# Side-chain swaps in a nanobody against a coral BTB domain-containing protein

An arginine with a methionine beside it, pairing a positive charge with a flexible nonpolar side chain, marks a helix in the site studied here. The target was a BTB domain-containing protein from stony corals (Scleractinia), and the binder was a 124-residue nanobody. All structures and binding effects came from computation, with no measurement behind them.

Target sequence: MAAASPPSGASDNTSTPSKISTCKPELDFSNPWKMSDLVLVVENKRFHVHRTILSMCSPVFDRMLSSDFKEKTATEIPLPGKKADEIEELLRSIYPYVEHKICEENSFSLLELSCEYQLDRLKTRCEKYFMYKSMTNDEALEFVVMAQRHQLSNELIQRCMQRFVSQETNWETLKKNELFSQLEPRYSQQLVEERVKYLEKRLTSCKSTIEVLKMKKSDKDDDDHGPCSYRRHFMMRKRFRELEHSSPFD

Starting nanobody: DVQLVESGGGLVQPGGSLRLSCAYSGSISSILKADWYRQAPGKERELVAGIRIGSGGKADSTNYADSVKGRFTISRDSAKNTVYLQMNSLKPEDTAVYYCNAFDYVDEIYQDYWGQGTQVTVSS

Computed backbone of the complex, before any changes:
């Protein structure tokens, strides 16, 4: 077990007082702060962060930062191919004591990054957002394509596909969307199967309605008491009989 | 499929030298870091040396376990897609199976790759 004497040395907290507002202050990663010991470099922007937080939240960062050596020099870790604004949103979403909301503008990138860095808590939050998000057909396709790439929860994918199938979606319009061709065969086959089941159910309902209408027509042909829609016809026959018996002076 | 193949191990007398090679079947430009580990019989695998591959004109950075600092040097040759561990002034304590490890980022996926290991034995 490593000897872990806590370092003495509380930092001087006499820094310039901030002007207080009722809004929560946002975290600022641009300069070293409270025990930060790692710098992420994204698009020439530097984010001062904490190894412990990243390693605890993300097995990918844990592996990326793995070292058994006792050196205190801050390490700069580039994240090539990442966008600085998206990484900033990610960091704000995983740091404690900051409520950073998932919204339309950050939802897809946060979900994708949470999968890439295996950030299970953020991933769960994003999946809940997408579970209850109202989506157009195009948005649902975009989500499923992203989800298949990252092997997201089958239950979430099924729910999105079920809503997609149960909407009054024109099949020809769906197939024209370029994202449709990116679906794995298992999902496109499932979509077709679910659509067929939906249509068979509607067909059964239509057949039942036709049988009821056939029974109402048979009752009318027997000159019996008909449904309400035929009461006016029946009442008109009664009125004609009354007119035949009544005198014009009447 | 990505593979790592170690070579260069063997038997050497104390004070001798060996150079281990780790050939990466993919492009070394996708590797973020490469490490050498070793595992002696009955002991846990331990990190010996690491190299973080520089990008965008930045130089590589290296680090070493205290037990090998000054004796071992990690380097790479990008034209050959190979990482090297130059081991000088070898001691019986350096006897172990040495493993190469690469951590890469390809097609939006972070992955580890391990070689099968190469035996280094330092004895008279």
């Amino acid at each position: 077990m490593a000897a872990a004497s806590p370092p003495s040395g509380a930092s001087d907290n006499t820094s310039t007082p901030s002007k207080i507002s009722t809004c929560k202050p946002e975290l600022d990663f641009s300069n070293p702060w409270k025990m930060s010991d790692l710098v992420l470099v994204v698009e020439n922007k530097r984010f001062h962060v904490h190894r412990t937080i990243l390693s605890m939240c993300s097995p990918v960062f844990d592996r990326m930062l793995s070292s058994d050596f006792k050196e205190k020099t801050a390490t700069e870790i580039p994240l090539p191919g990442k966008k600085a604004d998206e990484i900033e949103e990610l960091l704000r979403s995983i740091y404690p004591y900051v409520e950073h909301k998932i919204c339309e503008e950050n939802s897809f990138s946060l979900l994708e990054l949470s999968c890439e860095y295996q950030l299970d808590r953020l991933k769960t939050r994003c999946e809940k957002y997408f579970m209850y998000k109202s989506m157009t057909n195009d948005e649902a396709l975009e989500f499923v394509v992203m989800a298949q790439r990252h092997q997201l929860s089958n239950e979430l994918i099924q729910r999105c596909m079920q809503r997609f199938v149960s909407q009054e979606t024109n099949w020809e319009t769906l197939k024209k969307n370029e994202l449709f061709s990116q679906l794995e065969p298992r999902y496109s086959q499932q979509l077709v199967e679910e659509r067929v089941k939906y249509l068979e159910k509607r067909l059964t309902s239509c057949k039942s309605t036709i049988e009821v209408l056939k029974m109402k027509k048979s009752d009318k042909d027997d000159d019996d008491h008909g449904p309400c829609s035929y009461r006016r016809h029946f009442m008109m026959r009664k009125r004609f009989r009354e007119l035949e018996h009544s005198s014009p002076f009447d | 499929d990505v593979q790592l193949v170690e070579s260069g191990g063997g038997l050497v007398q104390p004070g001798g030298s060996l150079r281990l090679s780790c050939a990466y079947s993919g492009s070394i430009s996708s590797i973020l870091k490469a490490d050498w580990y070793r595992q002696a019989p009955g002991k846990e695998r331990e990190l010996v040396a690491g190299i973080r591959i520089g990008s965008g004109g930045k130089a590589d950075s290296t680090n070493y376990a205290d037990s090998v600092k000054g004796r071992f040097t990690i380097s790479r040759d990008s034209a050959k897609n190979t990482v090297y561990l130059q081991m000088n002034s070898l001691k019986p304590e350096d006897t172990a199976v040495y493993y190469c490890n690469a951590f890469d980022y390809v097609d939006e996926i972070y992955q580890d790759y391990w070689g099968q290991g190469t035996q280094v034995t330092v004895s008279s």

Nanobody numbering is sequential and follows no antibody scheme. Swapped residues always belong to the binder, and the residues they contact belong to the target.

Initially, the binder's CDR3 loop covered the target's Val60, Arg63 and Met64, CDR2 reached Ile77, and the framework rested on Ser67 and Phe69. Each trial was compared with the baseline, the best design up to that point.

## Leucine 32 to valine and lysine 58 to leucine

Leu32, in CDR1, had no steady contact, and Lys58, in CDR2, grazed Glu76. With both swaps, predicted binding was stronger, and both were kept. Val32 brushed Met64, while Leu58 packed against Val41, Glu76 and Pro78. Leucine plausibly suited these largely nonpolar strand residues, although neither swap was tested alone.

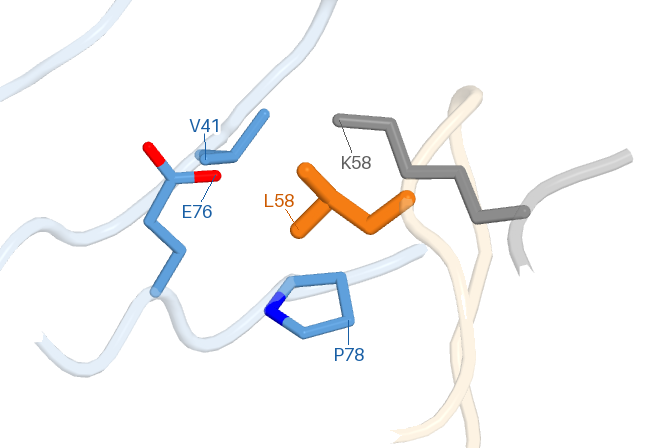
Lysine 58 to leucine, with the old side chain gray, the new one orange, and target Val41, Glu76 and Pro78 blue. Throughout, dashed lines are the polar contacts of just the one model drawn; the text goes by what most predictions agree on, which may be fewer bonds.

## Asparagine 101 to tyrosine

Asn101, in CDR3, lay at the fringe of Arg63 in this baseline. Predicted affinity increased, and tyrosine was carried forward. Its ring touched Arg63 just as lightly, so the contacts left the gain unexplained.

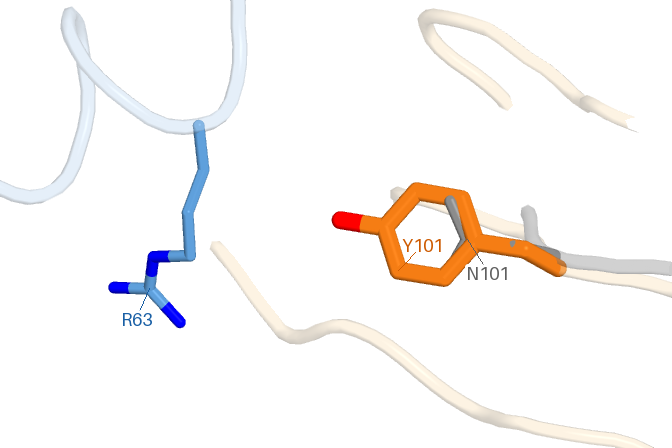
Asparagine 101 to tyrosine, beside target Arg63.

## Arginine 52 to lysine and glutamate 108 to aspartate

Arg52, in CDR2, hydrogen-bonded to the Met64 backbone, formed a salt bridge with Asp68 and lay against Ile77. Glu108, in CDR3, paired with Arg149 but sat near the like-charged Glu112 and Glu116. Predicted binding became far weaker, and the pair was dropped. No reliable pose emerged. Both swaps preserved charge, so reach or shape may have mattered.

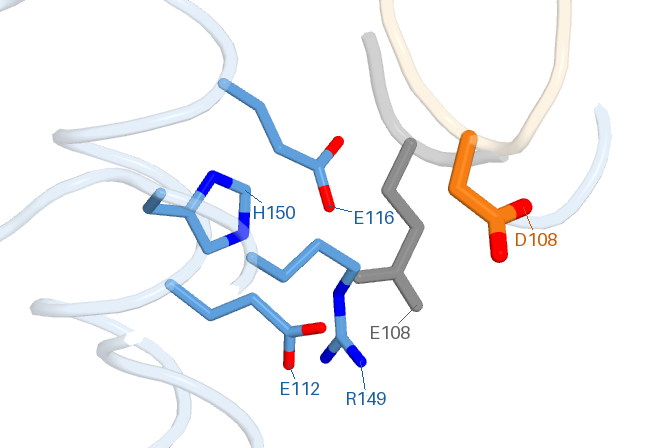
Glutamate 108 to aspartate, overlaid on the baseline pose with target Glu112, Glu116, Arg149 and His150.

## Valine 32 to lysine and aspartate 35 to phenylalanine

In CDR1, Val32 skimmed Met64 and Asp35 hydrogen-bonded to Ser67. Predicted affinity decreased sharply, leaving the baseline in place. The variant could not be positioned with confidence. Phenylalanine cannot make that hydrogen bond, and lysine would bring charge near a methionine; either could have been responsible.

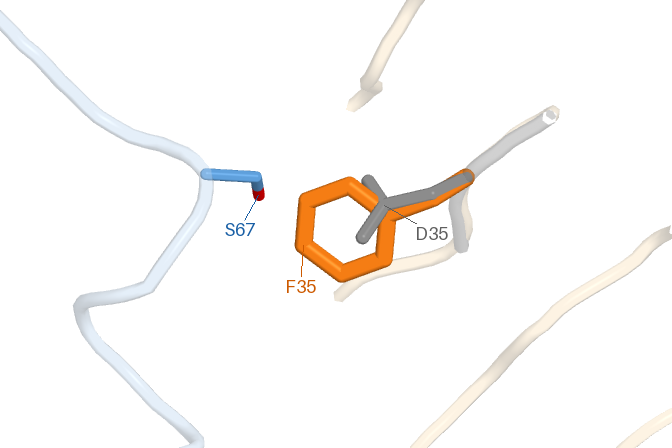
Aspartate 35 to phenylalanine, overlaid on the baseline pose with target Ser67.

## Leucine 58 to tyrosine and phenylalanine 103 to tyrosine

Leu58 rested on Val41 and Pro78, and Phe103, in CDR3, covered Val60, Arg63 and Met64. The variant was set aside, its predicted binding much weaker. Both tyrosines nevertheless kept those contacts, and Tyr103 added a hydrogen bond to the Val60 backbone. The contacts did not explain the loss, though burying a polar hydroxyl may have been costly.

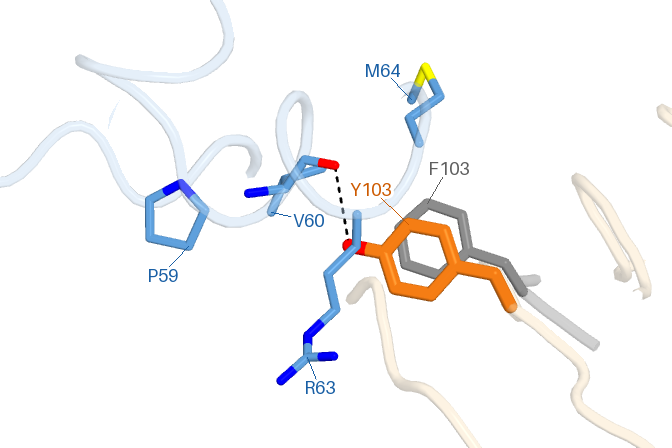
Phenylalanine 103 to tyrosine, with target Pro59, Val60, Arg63 and Met64.

## Leucine 58 to proline

This trial changed only the leucine lying on Val41 and Pro78. Predicted binding was weaker, so leucine stayed. Pro58 lost Val41 and scarcely reached Pro78, suggesting that the position needed a longer nonpolar side chain or a less constrained backbone.

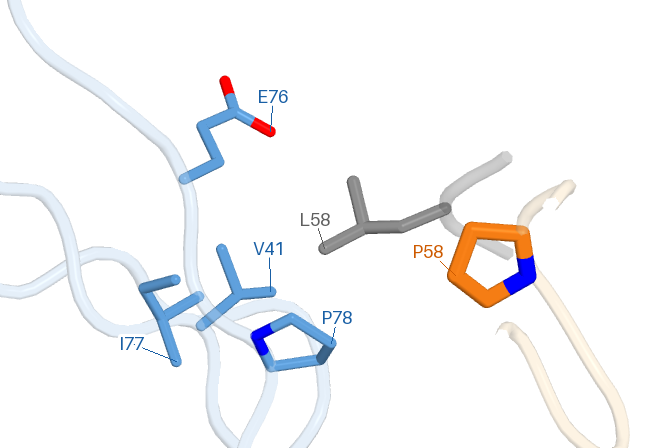
Leucine 58 to proline, with target Val41, Glu76, Ile77 and Pro78.

## Arginine 52 to phenylalanine and aspartate 104 to serine

Arg52 still engaged the Met64 backbone, Asp68 and Ile77, whereas Asp104, in CDR3, had no lasting partner. Predicted affinity increased, and this variant became the baseline.

Phe52 packed against Met64, Ile77 and Pro78, while Ser104 made no steady contact. The pose shifted: Val32 settled onto Met64, Leu58 moved from Val41 to Glu43 and Pro80, and the binder's Lys33 lost its contacts with Arg63 and Met64. An aromatic ring on a nonpolar patch may have outweighed the lost polar bonds, but the two swaps were never separated.

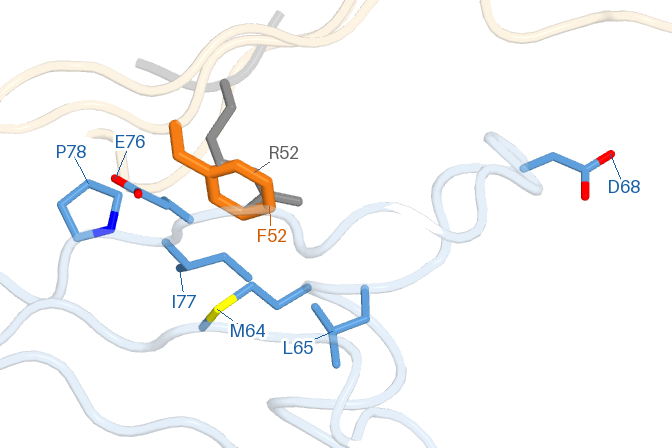
Arginine 52 to phenylalanine, with target Met64, Leu65, Asp68, Glu76, Ile77 and Pro78.

## Glutamate 108 to aspartate

Glu108 lay against Arg149 and formed a salt bridge with it. Predicted binding was essentially unchanged, and glutamate was retained. Asp108 kept the packing without the bridge, which therefore seemed dispensable. This cast suspicion on Lys52 for the earlier loss, although the baseline had since changed.

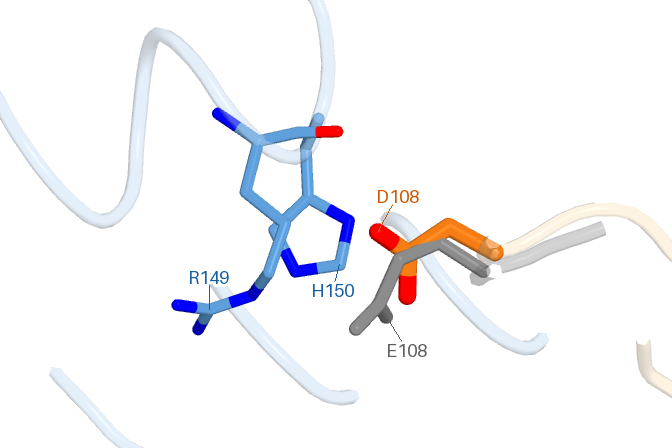
Glutamate 108 to aspartate, with target Arg149 and His150.

## Serine 55 to isoleucine and glutamine 111 to glutamate

Ser55, in CDR2, just reached Pro80, and Gln111, in CDR3, grazed Arg63. A large decrease in predicted affinity ruled the pair out. Ile55 packed on Pro78 and Pro80, and Glu111 found no steady partner. Despite new hydrogen bonds elsewhere, Phe52 lost Pro78, and Leu58 returned from Glu43 and Pro80 to Val41. Isoleucine may have displaced these neighbors, though glutamate could also have contributed.

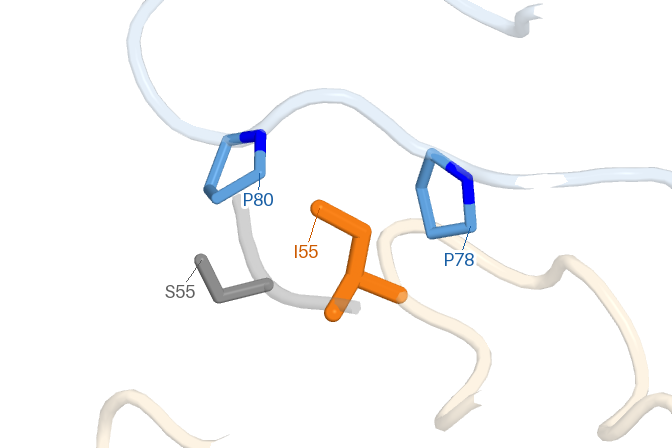
Serine 55 to isoleucine, with target Pro78 and Pro80.

## Tyrosine 105 to histidine and glutamine 111 to tyrosine

Tyr105, in CDR3, leaned on Glu116, while Gln111 lightly touched Arg63. Predicted affinity held about level, and neither swap was adopted. His105 and Tyr111 reproduced those contacts, suggesting that a smaller ring sufficed against Glu116.

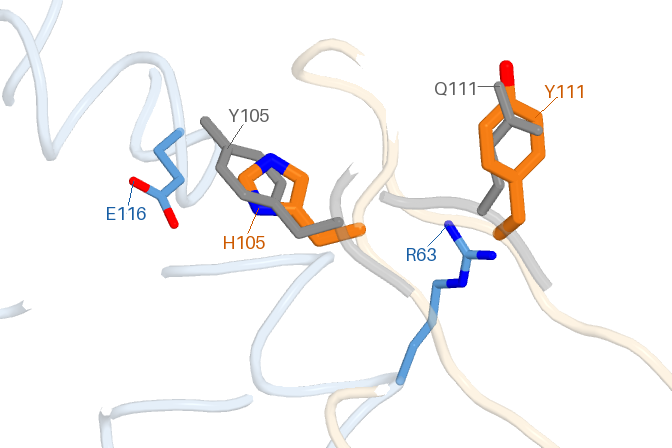
Tyrosine 105 to histidine and glutamine 111 to tyrosine, with target Arg63 and Glu116.

## Aspartate 107 to glycine and glutamate 108 to aspartate

Asp107, in CDR3, had no stable contact, and Glu108 paired with Arg149. Predicted binding hardly moved, so the baseline stood. Gly107 also lacked a partner, while Asp108 kept the salt bridge and packed against both Arg149 and His150. The extra contact apparently added little.

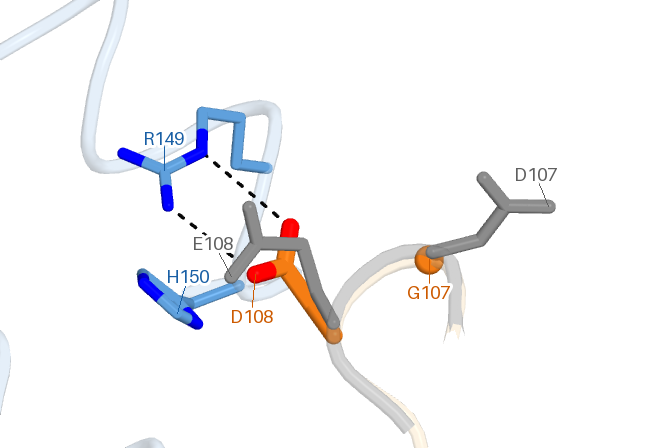
Aspartate 107 to glycine and glutamate 108 to aspartate, with target Arg149 and His150.

## Tyrosine 105 to histidine and glutamate 108 to aspartate

The original residues met Glu116 and Arg149, respectively. Predicted affinity again stayed about the same, and the swaps were not kept. His105 remained on Glu116, but Asp108 only brushed Arg149, further evidence that this contact mattered little.

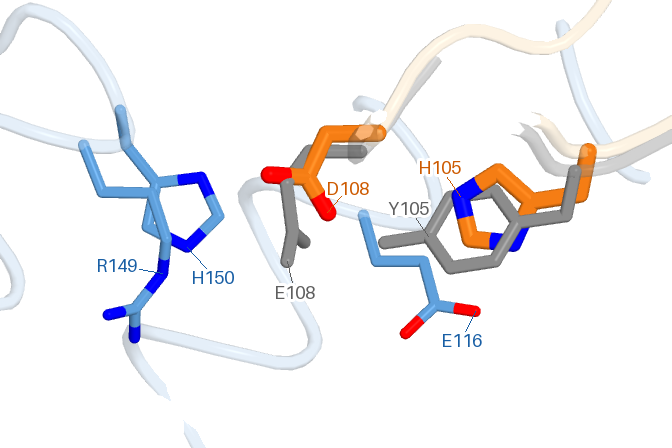
Tyrosine 105 to histidine and glutamate 108 to aspartate, with target Glu116, Arg149 and His150.

## Phenylalanine 103 to tyrosine and tyrosine 110 to lysine

Phe103 covered Val60, Arg63 and Met64. Tyr110, also in CDR3, packed on Val60 and Glu116 and hydrogen-bonded to the latter. The variant was discarded, with far weaker predicted binding and no dependable pose. Tyr103 had now appeared in two large losses, but removing the ring at 110 was also a plausible cause.

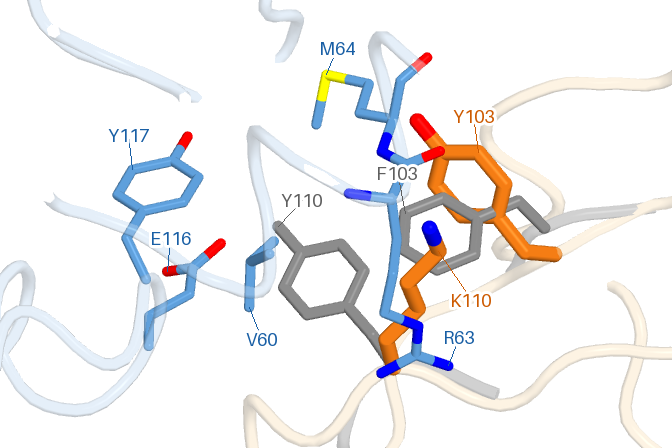
Phenylalanine 103 to tyrosine and tyrosine 110 to lysine, overlaid on the baseline pose with target Val60, Arg63, Met64, Glu116 and Tyr117.

## Leucine 58 to threonine and tyrosine 110 to arginine

Leu58 contacted Glu43, Pro78 and Pro80, and Tyr110 spanned Val60 and Glu116. Predicted affinity decreased steeply, and both original residues stayed. The pose was uncertain. Threonine offers less nonpolar surface, and arginine, though complementary to Glu116, may have been repelled by Arg63.

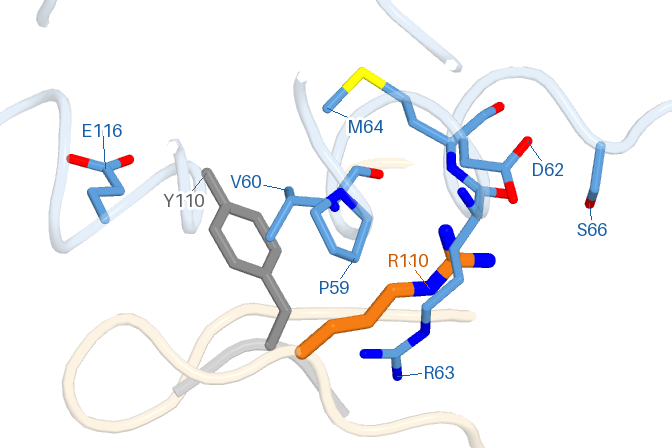
Tyrosine 110 to arginine, overlaid on the baseline pose near target Val60, Arg63, Met64 and Glu116.

## Tyrosine 105 to arginine and aspartate 112 to alanine

Tyr105 rested on Glu116, and Asp112, in CDR3, formed a salt bridge with Arg63. Much weaker predicted binding left the baseline unchanged. No trustworthy pose was found. Alanine would deprive Arg63 of its countercharge, a likely cost, although Arg105 could have shared the blame.

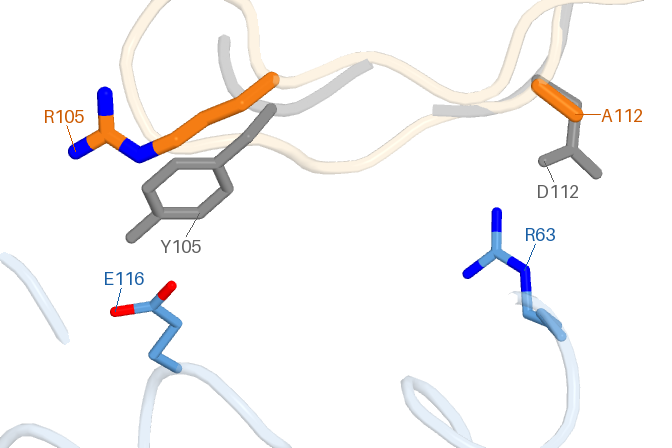
Tyrosine 105 to arginine and aspartate 112 to alanine, overlaid on the baseline pose with target Arg63 and Glu116.

## Glycine 50 to phenylalanine and phenylalanine 52 to leucine

In CDR2, Gly50 lay just within reach of Phe69, and Phe52 sat on Met64, Ile77 and Pro78. Predicted affinity decreased greatly, and neither swap was retained. Without a credible pose the cause remained open: a ring at 50 may have crowded Phe69, or leucine may have covered its patch poorly.

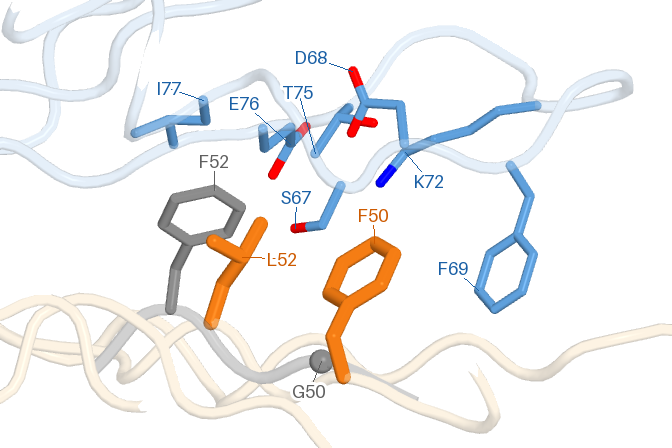
Glycine 50 to phenylalanine and phenylalanine 52 to leucine, overlaid on the baseline pose near target Ser67, Asp68, Phe69 and Ile77.

## The resulting design

The best design came from the seventh trial and carried Val32, Phe52, Leu58, Tyr101 and Ser104. Its predicted binding was far stronger than at the start, with moderate confidence in the modelled interface.

Final nanobody: DVQLVESGGGLVQPGGSLRLSCAYSGSISSIVKADWYRQAPGKERELVAGIFIGSGGLADSTNYADSVKGRFTISRDSAKNTVYLQMNSLKPEDTAVYYCYAFSYVDEIYQDYWGQGTQVTVSS

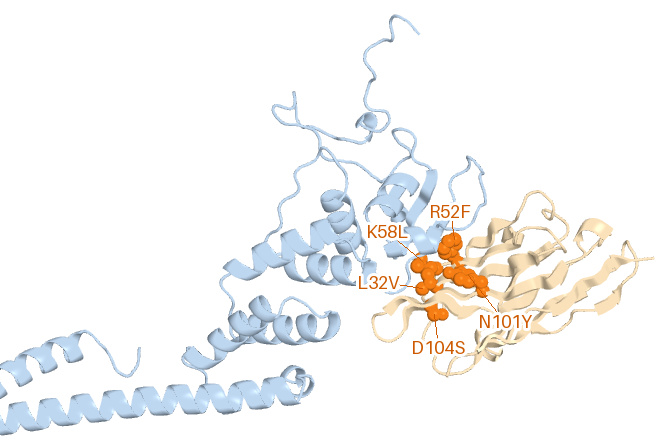
The final complex, with the target pale blue, the binder pale orange and the changed side chains as orange spheres.

## What the target wants from a binder

The predictions favored nonpolar cover for the target's helix and strand: binder Phe103 over Val60, Arg63 and Met64, Val32 on Met64, Phe52 across Met64, Ile77 and Pro78, and Leu58 on Pro78 and Pro80. The binder's Tyr110 against Val60 and Glu116, and its Asp112 against Arg63, completed this core, while framework Leu47, Asn63 and Ala65 rested on target Phe69. Tyrosine was preferred to asparagine at binder position 101, for unclear reasons. Position 105 accepted tyrosine or histidine, and 108 either acidic residue.

The predictions disfavored proline at binder position 58. With less certainty, since the swaps came in pairs, they argued against added bulk at 35, 50 or 55, tyrosine at 103, lysine or leucine at 52, tyrosine or threonine at 58, positive charge at 32, 105 or 110, and removal of the acid at 112.